A nanobody for an oily, lysine-rich helical surface

Some protein surfaces ask for two kinds of chemistry at once, and this is one of them. The target is a Brassica protein annotated as a transcription elongation factor TFIIS/CRSP70 N-terminal sub-type domain-containing protein. The site on it is built from helices. Its oily residues, among them L64, F71, F92, L96 and L99, want greasy partners. Lysines such as K23, K27, K61, K68 and K72 lie close by, and they want acids or hydrogen-bonding groups. A binder has to cover the grease without leaving the charge unanswered.

The target chain is: MKSWGFYHSSNPKPPERINKRRKNKMKDLIDAAIKSTRSPSGVDRCVDLLIRLKSLSLSVKDILYFSKSIFKLETLRRHRNPKIREVSQSLFTSLLKTLYSQ

The starting binder, a nanobody, is: QVQLQESGGGLVQAGGSLRLSCAASEHTGSTVATGWFRQAPGKEREFVAAIILFFGVTYYADSVKGRFTISRDNAKRTQYLQMSSLKPEDTAVYYCAADIASGSGDDFDDADYWGQGTQVTVSS

Folding the sequences together gives this model.
């Protein structure tokens, strides 16, 4: 069940449009990284996308929000290509540091 | 489909403790974050606590930090919310949730699977 009931109040328009665009862009970046691993010609693009994702200042709430998509990226830590493995491991180390800095 | 069943709710004196349990009927396949939400009368449902299973990390709403502890027994597909130093403000229906996410807002307010809720009432 997915619930959107938090706007039962009389608010005429919540400010969610900007946050929805941001979240969609992050999801697209993650999905593009996964897709780029499907061929050898996608390795450099995948590495670039993972570096860009690492450079984002993801908050704990961002990590929780994107947890399903981030989980799909976890398999890249065991990818056959060593560049992808190395960048993936670096990304996940960074995410973990953010979570522990709570 | 996955069914989540809460238990352990009830009436407790302020300053007291309760332990909520939530059992899943089956493995959800891609479960990466599980946790608890609550809804007090006349208020919106709010996030309480989560485990990010992949990272093994817990996260708490500021209002419960230091008083509540979330944990999980993967073998039993069961998660727990240990509530201590309870206050009347903690009175609410508590919902177990799996695959927690944020909807279109900034706060955690959505999940793929929900329990039916269990009432916790804290008297002064």
């Amino acid at each position: 069940m997915k619930s959107w009931g938090f706007y039962h109040s009389s608010n005429p328009k919540p400010p969610e449009r900007i946050n929805k665009r941001r979240k969609n862009k992050m999801k697209d970046l993650i999905d593009a990284a996964i897709k780029s691993t499907r061929s050898p010609s996608g390795v450099d693009r995948c590495v670039d996308l993972l570096i860009r994702l690492k450079s984002l200042s993801l908050s704990v709430k961002d990590i929780l929000y994107f947890s399903k998509s981030i989980f799909k990226l976890e398999t890249l830590r065991r990818h056959r290509n060593p560049k992808i493995r190395e960048v993936s491991q670096s990304l996940f180390t960074s995410l973990l540091k953010t979570l522990y800095s709570q | 489909q996955v069914q989540l069943q809460e238990s352990g709710g009830g009436l407790v004196q302020a300053g007291g403790s309760l332990r909520l349990s939530c059992a899943a009927s089956e493995h959800t396949g891609s479960t990466v974050a599980t946790g608890w939400f609550r809804q007090a009368p006349g208020k919106e449902r709010e996030f309480v606590a989560a485990i990010i299973l992949f990272f093994g990390v817990t996260y708490y709403a500021d209002s419960v930090k230091g008083r509540f502890t979330i944990s999980r027994d993967n073998a039993k597909r069961t998660q727990y919310l240990q509530m201590s130093s309870l206050k009347p403000e903690d009175t609410a229906v508590y919902y177990c949730a799996a695959d927690i996410a944020s909807g279109s807002g900034d706060d955690f307010d959505d999940a793929d699977y929900w329990g039916q809720g269990t009432q916790v009432t804290v008297s002064s």

Residues are numbered straight along each chain, not by an antibody scheme. In the starting model, the second binding loop (CDR2) supplies most of the grease through I52, F54, F55, V57 and Y59. The third (CDR3) supplies most of the polar and acidic groups.

Everything here is computed, not measured: the structures are models, and each reported effect rests on how a structure prediction model scores the interface. Each round makes one or more swaps in the best design so far, the parent.

Q: How is the thermodynamic favourability of binding affected by V57W, a swap in CDR2?

A: It is predicted to go down, so the parent stays. V57 sits against the target's L99 and Y100. The model gives no reliable pose for W57, so its contacts are unknown. Tryptophan is greasy enough for this spot but far larger than valine, and the likeliest guess is that its bulk is poorly accommodated.

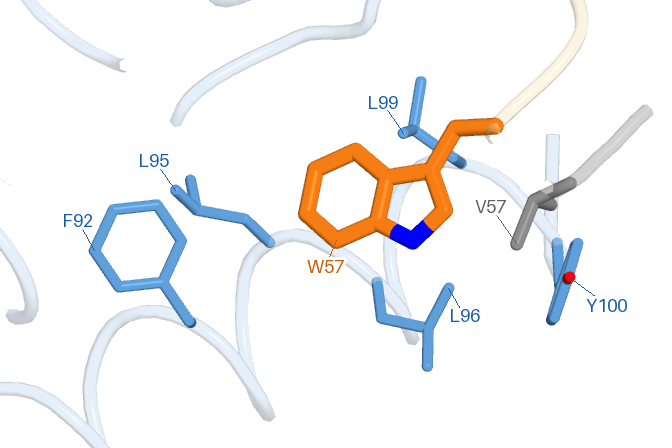
V57W in close-up, with the old side chain in gray, the new one in orange and the target's F92, L95, L96, L99 and Y100 in blue. Only one of the repeated predictions is pictured each time, with dashes for its possible hydrogen bonds; the discussion ignores those that don't recur across predictions.

Q: We are trying to decide which designs to keep, so should the S30D variant bind the target worse than the parent?

A: No, about the same is expected, and the parent stays. S30, in CDR1, only grazes the target's K68. An acid near a lysine looks attractive on paper, but no trustworthy pose shows D30 making that pairing, and the prediction gives no sign of a benefit.

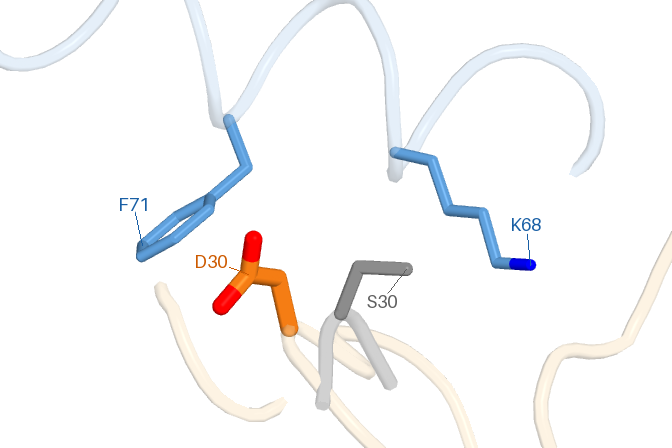
S30D in close-up, with the target's K68 and F71.

Q: Should F55N go into affinity maturation?

A: No; it seems to undermine the predicted binding, and the parent is kept. F55, in CDR2, rests on the target's F92, L95, L96 and L99, a thoroughly greasy patch. Where N55 ends up is unclear, but asparagine is smaller and polar, so it probably pays a cost for facing that patch and covers less of it.

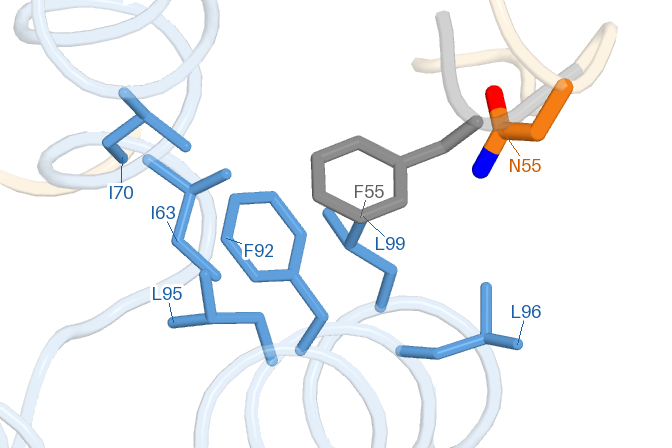
F55N laid onto the earlier design's pose, with the target's I63, I70, F92, L95, L96 and L99.

Q: How is the favourability of binding affected by four swaps together, V57M and Y59V in CDR2 with S102F and A111P in CDR3?

A: It is predicted to go down, and the parent stays. V57 touches L99 and Y100, Y59 covers V60, L64 and Q102, and S102 hydrogen-bonds to K23 and rests on Y65, all on the target. A111 has no steady contact. The variant has no dependable pose. Losing the tyrosine's ring and the serine's hydroxyl may both hurt, but the round cannot separate the four.

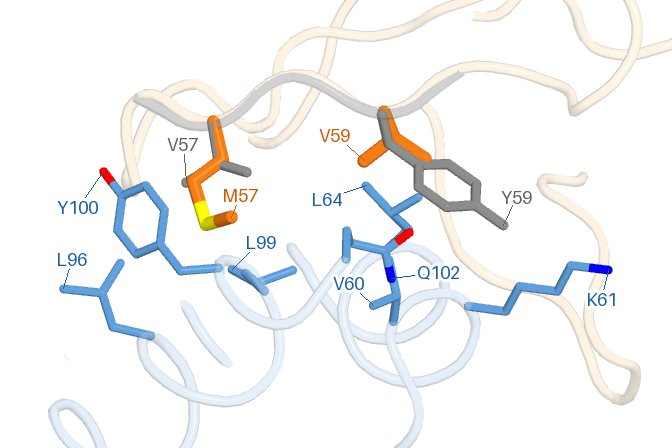
Y59V and V57M laid onto the earlier design's pose, with the target's V60, K61, L64, L96, L99, Y100 and Q102.

Q: Should the variant carrying V32T (CDR1), F54V (CDR2) and D110Y (CDR3) bind worse than the parent?

A: Yes, worse is predicted, so the parent is unchanged. V32 sits against the target's S67, K68 and F71, and F54 against F71, E74 and F92; D110 has no steady contact. The new contacts can't be read with confidence. Two of the swaps shrink or polarize side chains that face the target's aromatic rings, which is a plausible reason for the drop, though no single swap can be blamed.

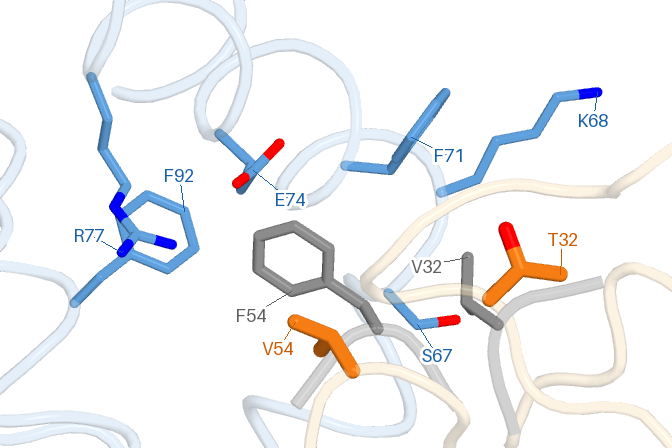
F54V and V32T in close-up, with the target's S67, K68, F71, E74, R77 and F92.

Q: Should I52T and F55T in CDR2, with G105P and D110T in CDR3, go into affinity maturation as a set?

A: No; the set seems to undermine the predicted binding, and the parent stays. I52 rests on the target's L64 and L99, and F55 on F92, L95, L96 and L99. G105 makes a backbone hydrogen bond to K23, while D110 touches nothing steadily. The model is unsure of the new pose. Two threonines put polar groups where the target is oily, which probably contributes, but the four effects are not separated.

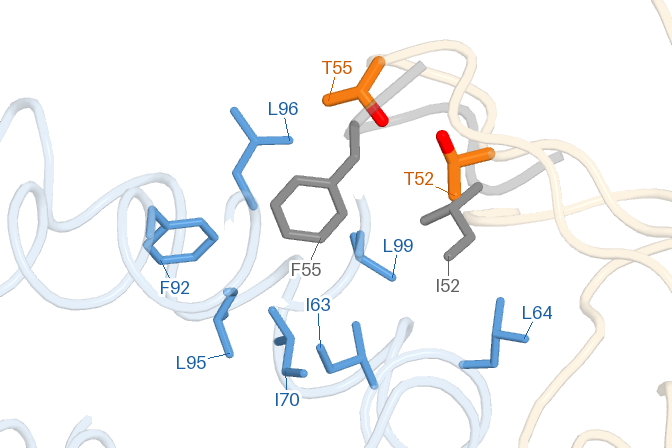
F55T and I52T laid onto the earlier design's pose, with the target's I63, L64, I70, F92, L95, L96 and L99.

Q: How is the favourability of binding affected by S104R, in CDR3?

A: It is predicted to be essentially unaffected, and the parent stays. S104 hydrogen-bonds to the target's E16 and sits against it. Arginine could in principle pair with that acid, but the pose is too uncertain to say whether it does. The contacts do not explain the level result.

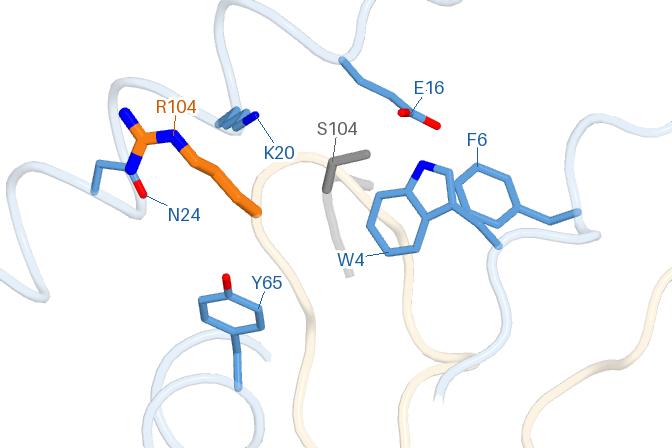
S104R laid onto the earlier design's pose, with the target's W4, F6, E16, K20, N24 and Y65.

Q: Would a variant with F55I in CDR2 and G103R, S104E and D107S in CDR3 be expected to bind worse than the parent?

A: Yes, worse, so the parent holds. F55 covers the target's F92, L95, L96 and L99; G103 lightly touches K23 and Y65; S104 hydrogen-bonds to E16; D107 forms a salt bridge with K61. No firm pose shows what replaces these. On charge alone, R103 near a lysine, E104 near a glutamate and the loss of D107's acid all look unfavorable, but F55I could matter too.

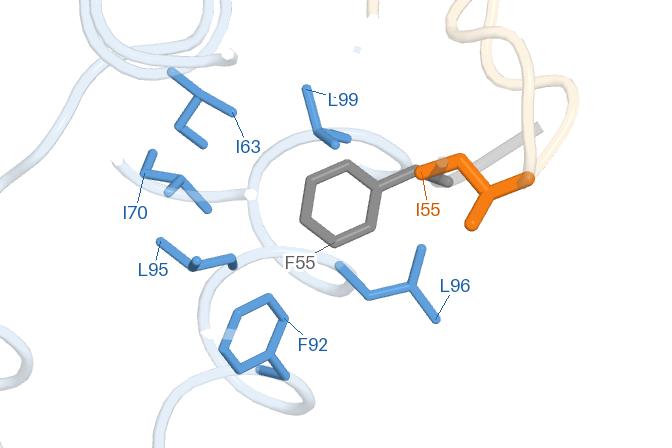
F55I laid onto the earlier design's pose, with the target's I63, I70, F92, L95, L96 and L99.

Q: Should F55I, on its own, go into affinity maturation?

A: No; alone it also seems to undermine the predicted binding, and the parent stays. The phenylalanine's contacts with the target's F92, L95, L96 and L99 are the ones at stake, and the model does not place I55 reliably. Isoleucine is greasy, so greasiness by itself seems not to be enough here; side-chain shape or reach probably matters as well.

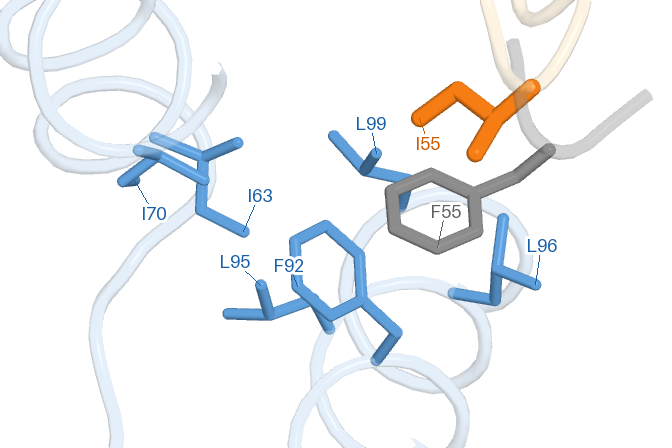
F55I as a single swap, with the target's I63, I70, F92, L95, L96 and L99.

Q: How is the favourability of binding affected by I52L and Y59S in CDR2 combined with D112S in CDR3?

A: It is predicted to go down, and the parent is kept. I52 sits on the target's L64 and L99, Y59 on V60, L64 and Q102, and D112 forms a salt bridge with K68. The variant's own contacts are unresolved. I52L is a mild change, so the lost ring and the lost charge are the likelier causes, though that remains a guess.

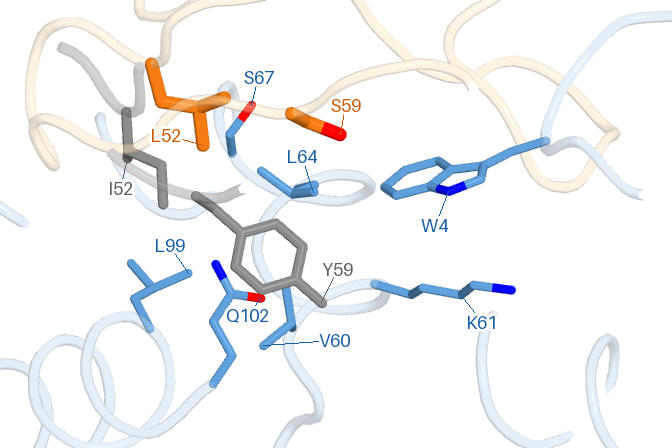
I52L and Y59S in close-up, with the target's W4, V60, K61, L64, S67, L99 and Q102.

Q: Should the V57Y variant bind the target worse than the parent?

A: No, it is predicted to bind better, and it becomes the new parent. Y57 touches the same target residues as V57 did, L99 and Y100, while the pose shifts and Y59 loses its contact with V60. The contact list therefore explains little. One inference is that tyrosine offers a broad ring plus a hydroxyl, a mix that suits this spot, whereas the still bulkier tryptophan does not.

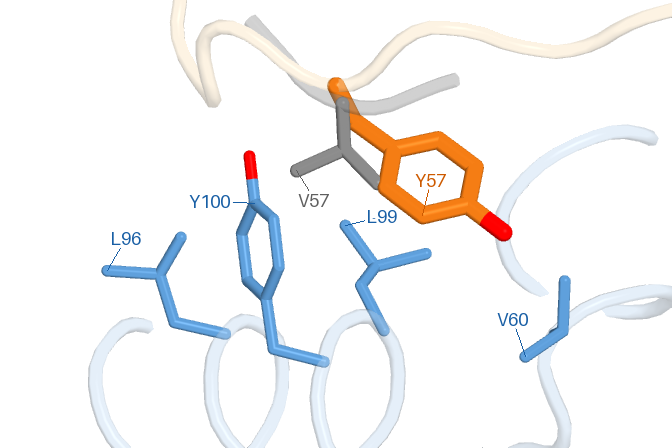
V57Y in close-up, with the target's V60, L96, L99 and Y100.

Q: Should I100T, in CDR3, go into affinity maturation?

A: Yes; it seems to boost the predicted binding, and it is carried forward. I100 has no steady contact with the target, and T100 only brushes K68. The change shows up elsewhere as the pose shifts: F47 and A50 now reach L64 and I52 reaches I63, while S102 gives up Y65. The gain may come from this resettling onto greasy residues more than from the threonine's own contact.

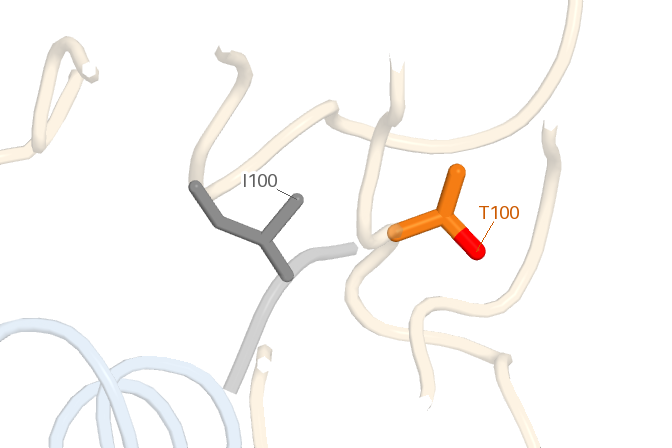
I100T, with the old binder laid onto the new pose and no target residue close enough to be drawn.

Q: How is the favourability of binding affected by A101P, also in CDR3?

A: It is predicted to be unaffected, and the parent stays. A101 sits against the target's F71, and P101 does the same. Both side chains are small and nonpolar, so a level result is unsurprising.

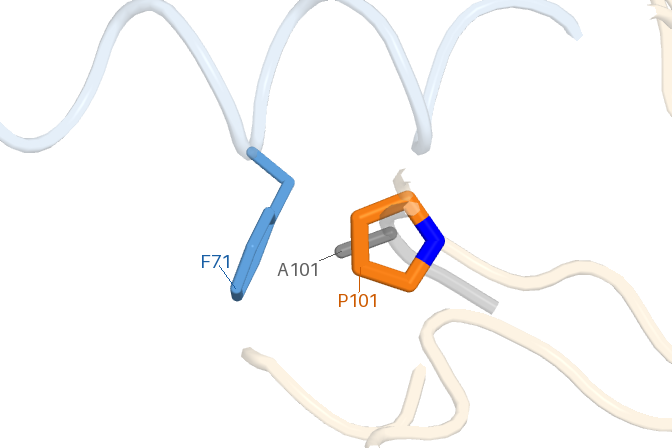
A101P in close-up, with the target's F71.

Q: Would A101P together with G105D, D106E and D107G, all in CDR3, be expected to bind worse than the parent?

A: No, better, and the four-swap variant becomes the new parent. D105 now hydrogen-bonds to both the side chain and the backbone of the target's S69 and sits against F66 and K68, where G105 only grazed K68. E106 gains a salt bridge with K27. In exchange, G107 drops D107's salt bridges with K2 and K23. F54 also moves, from E74 and F92 toward S67 and I70. A101P was neutral alone, so the gain probably lies in the other three or in the combination. Well-placed polar and acidic groups beside lysines and a serine are a reasonable explanation.

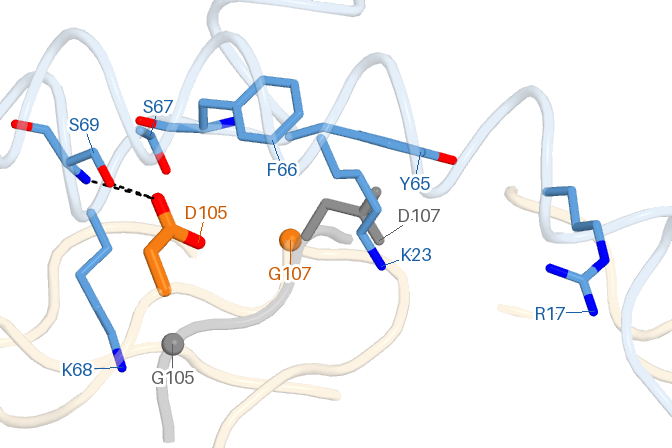
G105D and D107G in close-up, with the target's R17, K23, Y65, F66, S67, K68 and S69.

Q: Should S104L go into affinity maturation?

A: No; it seems to undermine the predicted binding, and the parent stays. In this pose S104 hydrogen-bonds to the target's K27 and, through its backbone, to K68. L104 loses both and merely skims K68. S102 and G103 also lose backbone hydrogen bonds, to K68 and K72, although D99 picks up a salt bridge with K68. Leucine's side chain cannot hydrogen-bond, a likely handicap among lysines.

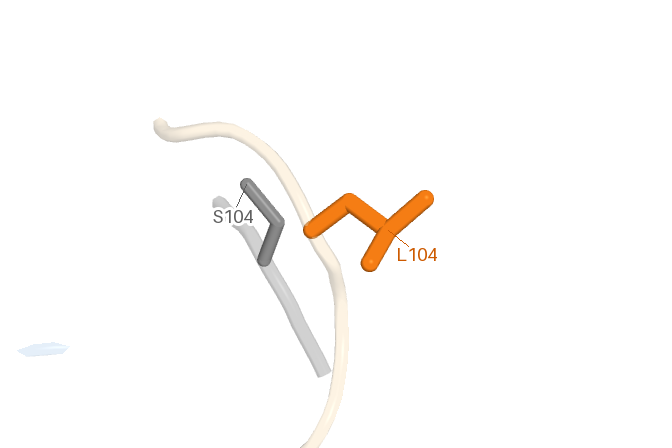
S104L, with the old binder laid onto the new pose and no target residue close enough to be drawn.

Q: How is the favourability of binding affected by D105L?

A: It is predicted to go down, and the parent stays. D105's hydrogen bonds to the target's S69 disappear, along with its contacts with F66, K68 and S69; L105 keeps only a backbone hydrogen bond to K68. New contacts, including a salt bridge between D99 and K68, do not make up for this in the prediction. The simplest inference is that a greasy side chain cannot replace the acid's polar bonds.

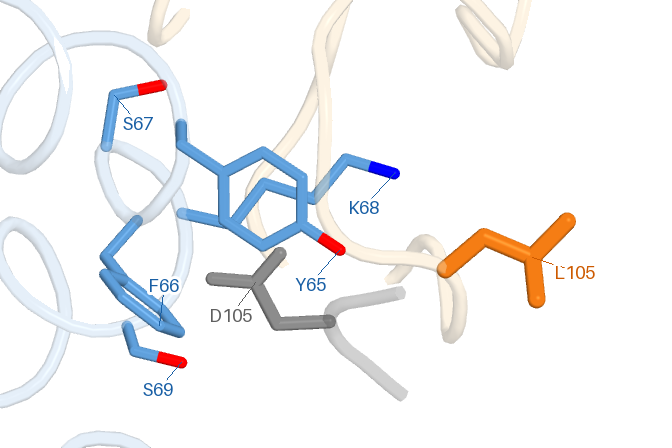
D105L in close-up, with the target's Y65, F66, S67, K68 and S69.

Q: Should the Y57R variant bind worse than the parent?

A: No, about the same is predicted, and the parent stays. Y57 touches the target's V60, L99 and Y100 and hydrogen-bonds to the backbone of L99; R57 keeps only the contact with L99. F55, Y59 and V32 each lose a contact too. On that evidence a drop would be natural, so the contacts leave the level result unexplained.

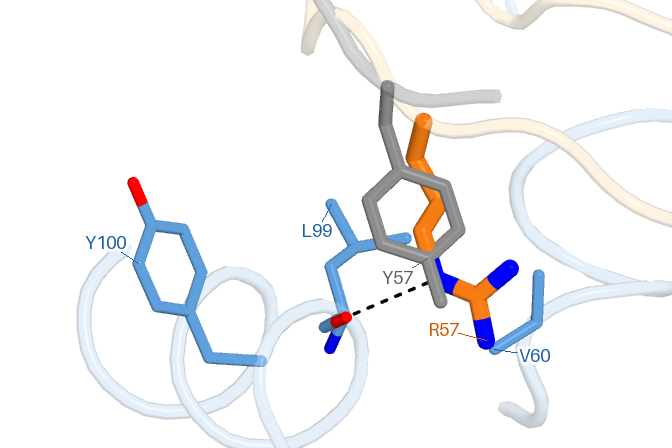
Y57R in close-up, with the target's V60, L99 and Y100.

Q: Should A33N (CDR1), F55L (CDR2) and D109T (CDR3) go into affinity maturation together?

A: Yes; together they seem to boost the predicted binding, and the trio is carried forward. N33 gains a hydrogen bond to the target's S67, which A33 only grazed. L55 stays on F92, L96 and L99 but gives up I63, I70, L95 and a backbone hydrogen bond to Y100. T109 gives up D109's salt bridge with K23. As the pose shifts, V32 reaches K68 and F54 regains E74. The new polar bond at N33 is one plausible contributor, but none of the three was tested alone.

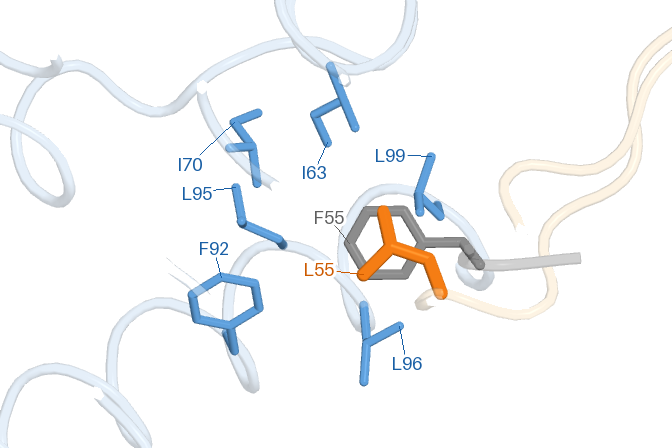
F55L in close-up, with the target's I63, I70, F92, L95, L96 and L99.

That variant is the overall best, predicted to be far better than the start and with a confidently modelled interface: QVQLQESGGGLVQAGGSLRLSCAASEHTGSTVNTGWFRQAPGKEREFVAAIILFLGYTYYADSVKGRFTISRDNAKRTQYLQMSSLKPEDTAVYYCAADTPSGSDEGFTDADYWGQGTQVTVSS

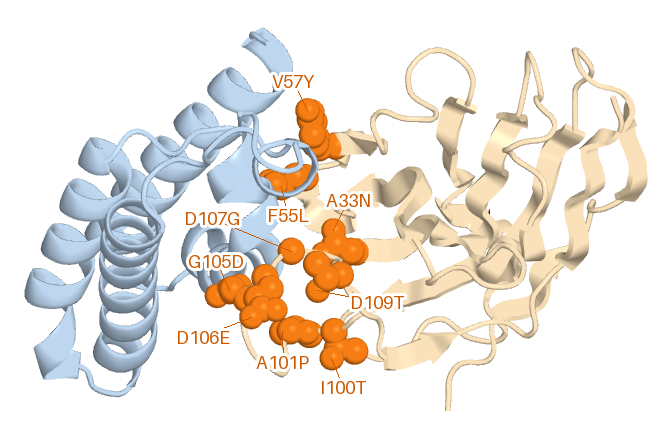
The whole final complex, with the target in pale blue, the binder in pale orange and the side chains that differ from the start as orange spheres.

What does this target want from a binder? The predictions favor a greasy CDR2 set against L64, F71, F92, L96 and L99. Position 55 needs a large greasy side chain: asparagine and isoleucine each lowered the prediction alone, and threonine did so in a group. Leucine appears in the best design, but only alongside other swaps, so it is not proven superior to phenylalanine. Position 57 favors tyrosine over valine and tryptophan, with arginine level with tyrosine. I52, F54 and Y59 are worth keeping, though their replacements were tried only in groups.

CDR3 should answer the polar side of the site. D105 is the clearest case: in the final model it bonds to S69 and K27, and leucine there is predicted to cost binding. E106 and G107 pair with Y65 through their backbones, but their swaps were never separated. At 104, leucine was unfavorable in the later pose, while arginine was neutral in the earlier one. Threonine is favored at 100, and proline at 101 is tolerated. In CDR1, N33 offers a hydrogen bond to S67, its own value untested.

What to avoid follows from this: polar or poorly shaped side chains over the oily patch, and greasy ones where a polar bond is already in place. Adding an acid near a lysine is not automatically useful either, as S30D suggests. The predictions favor charge that finds a definite partner.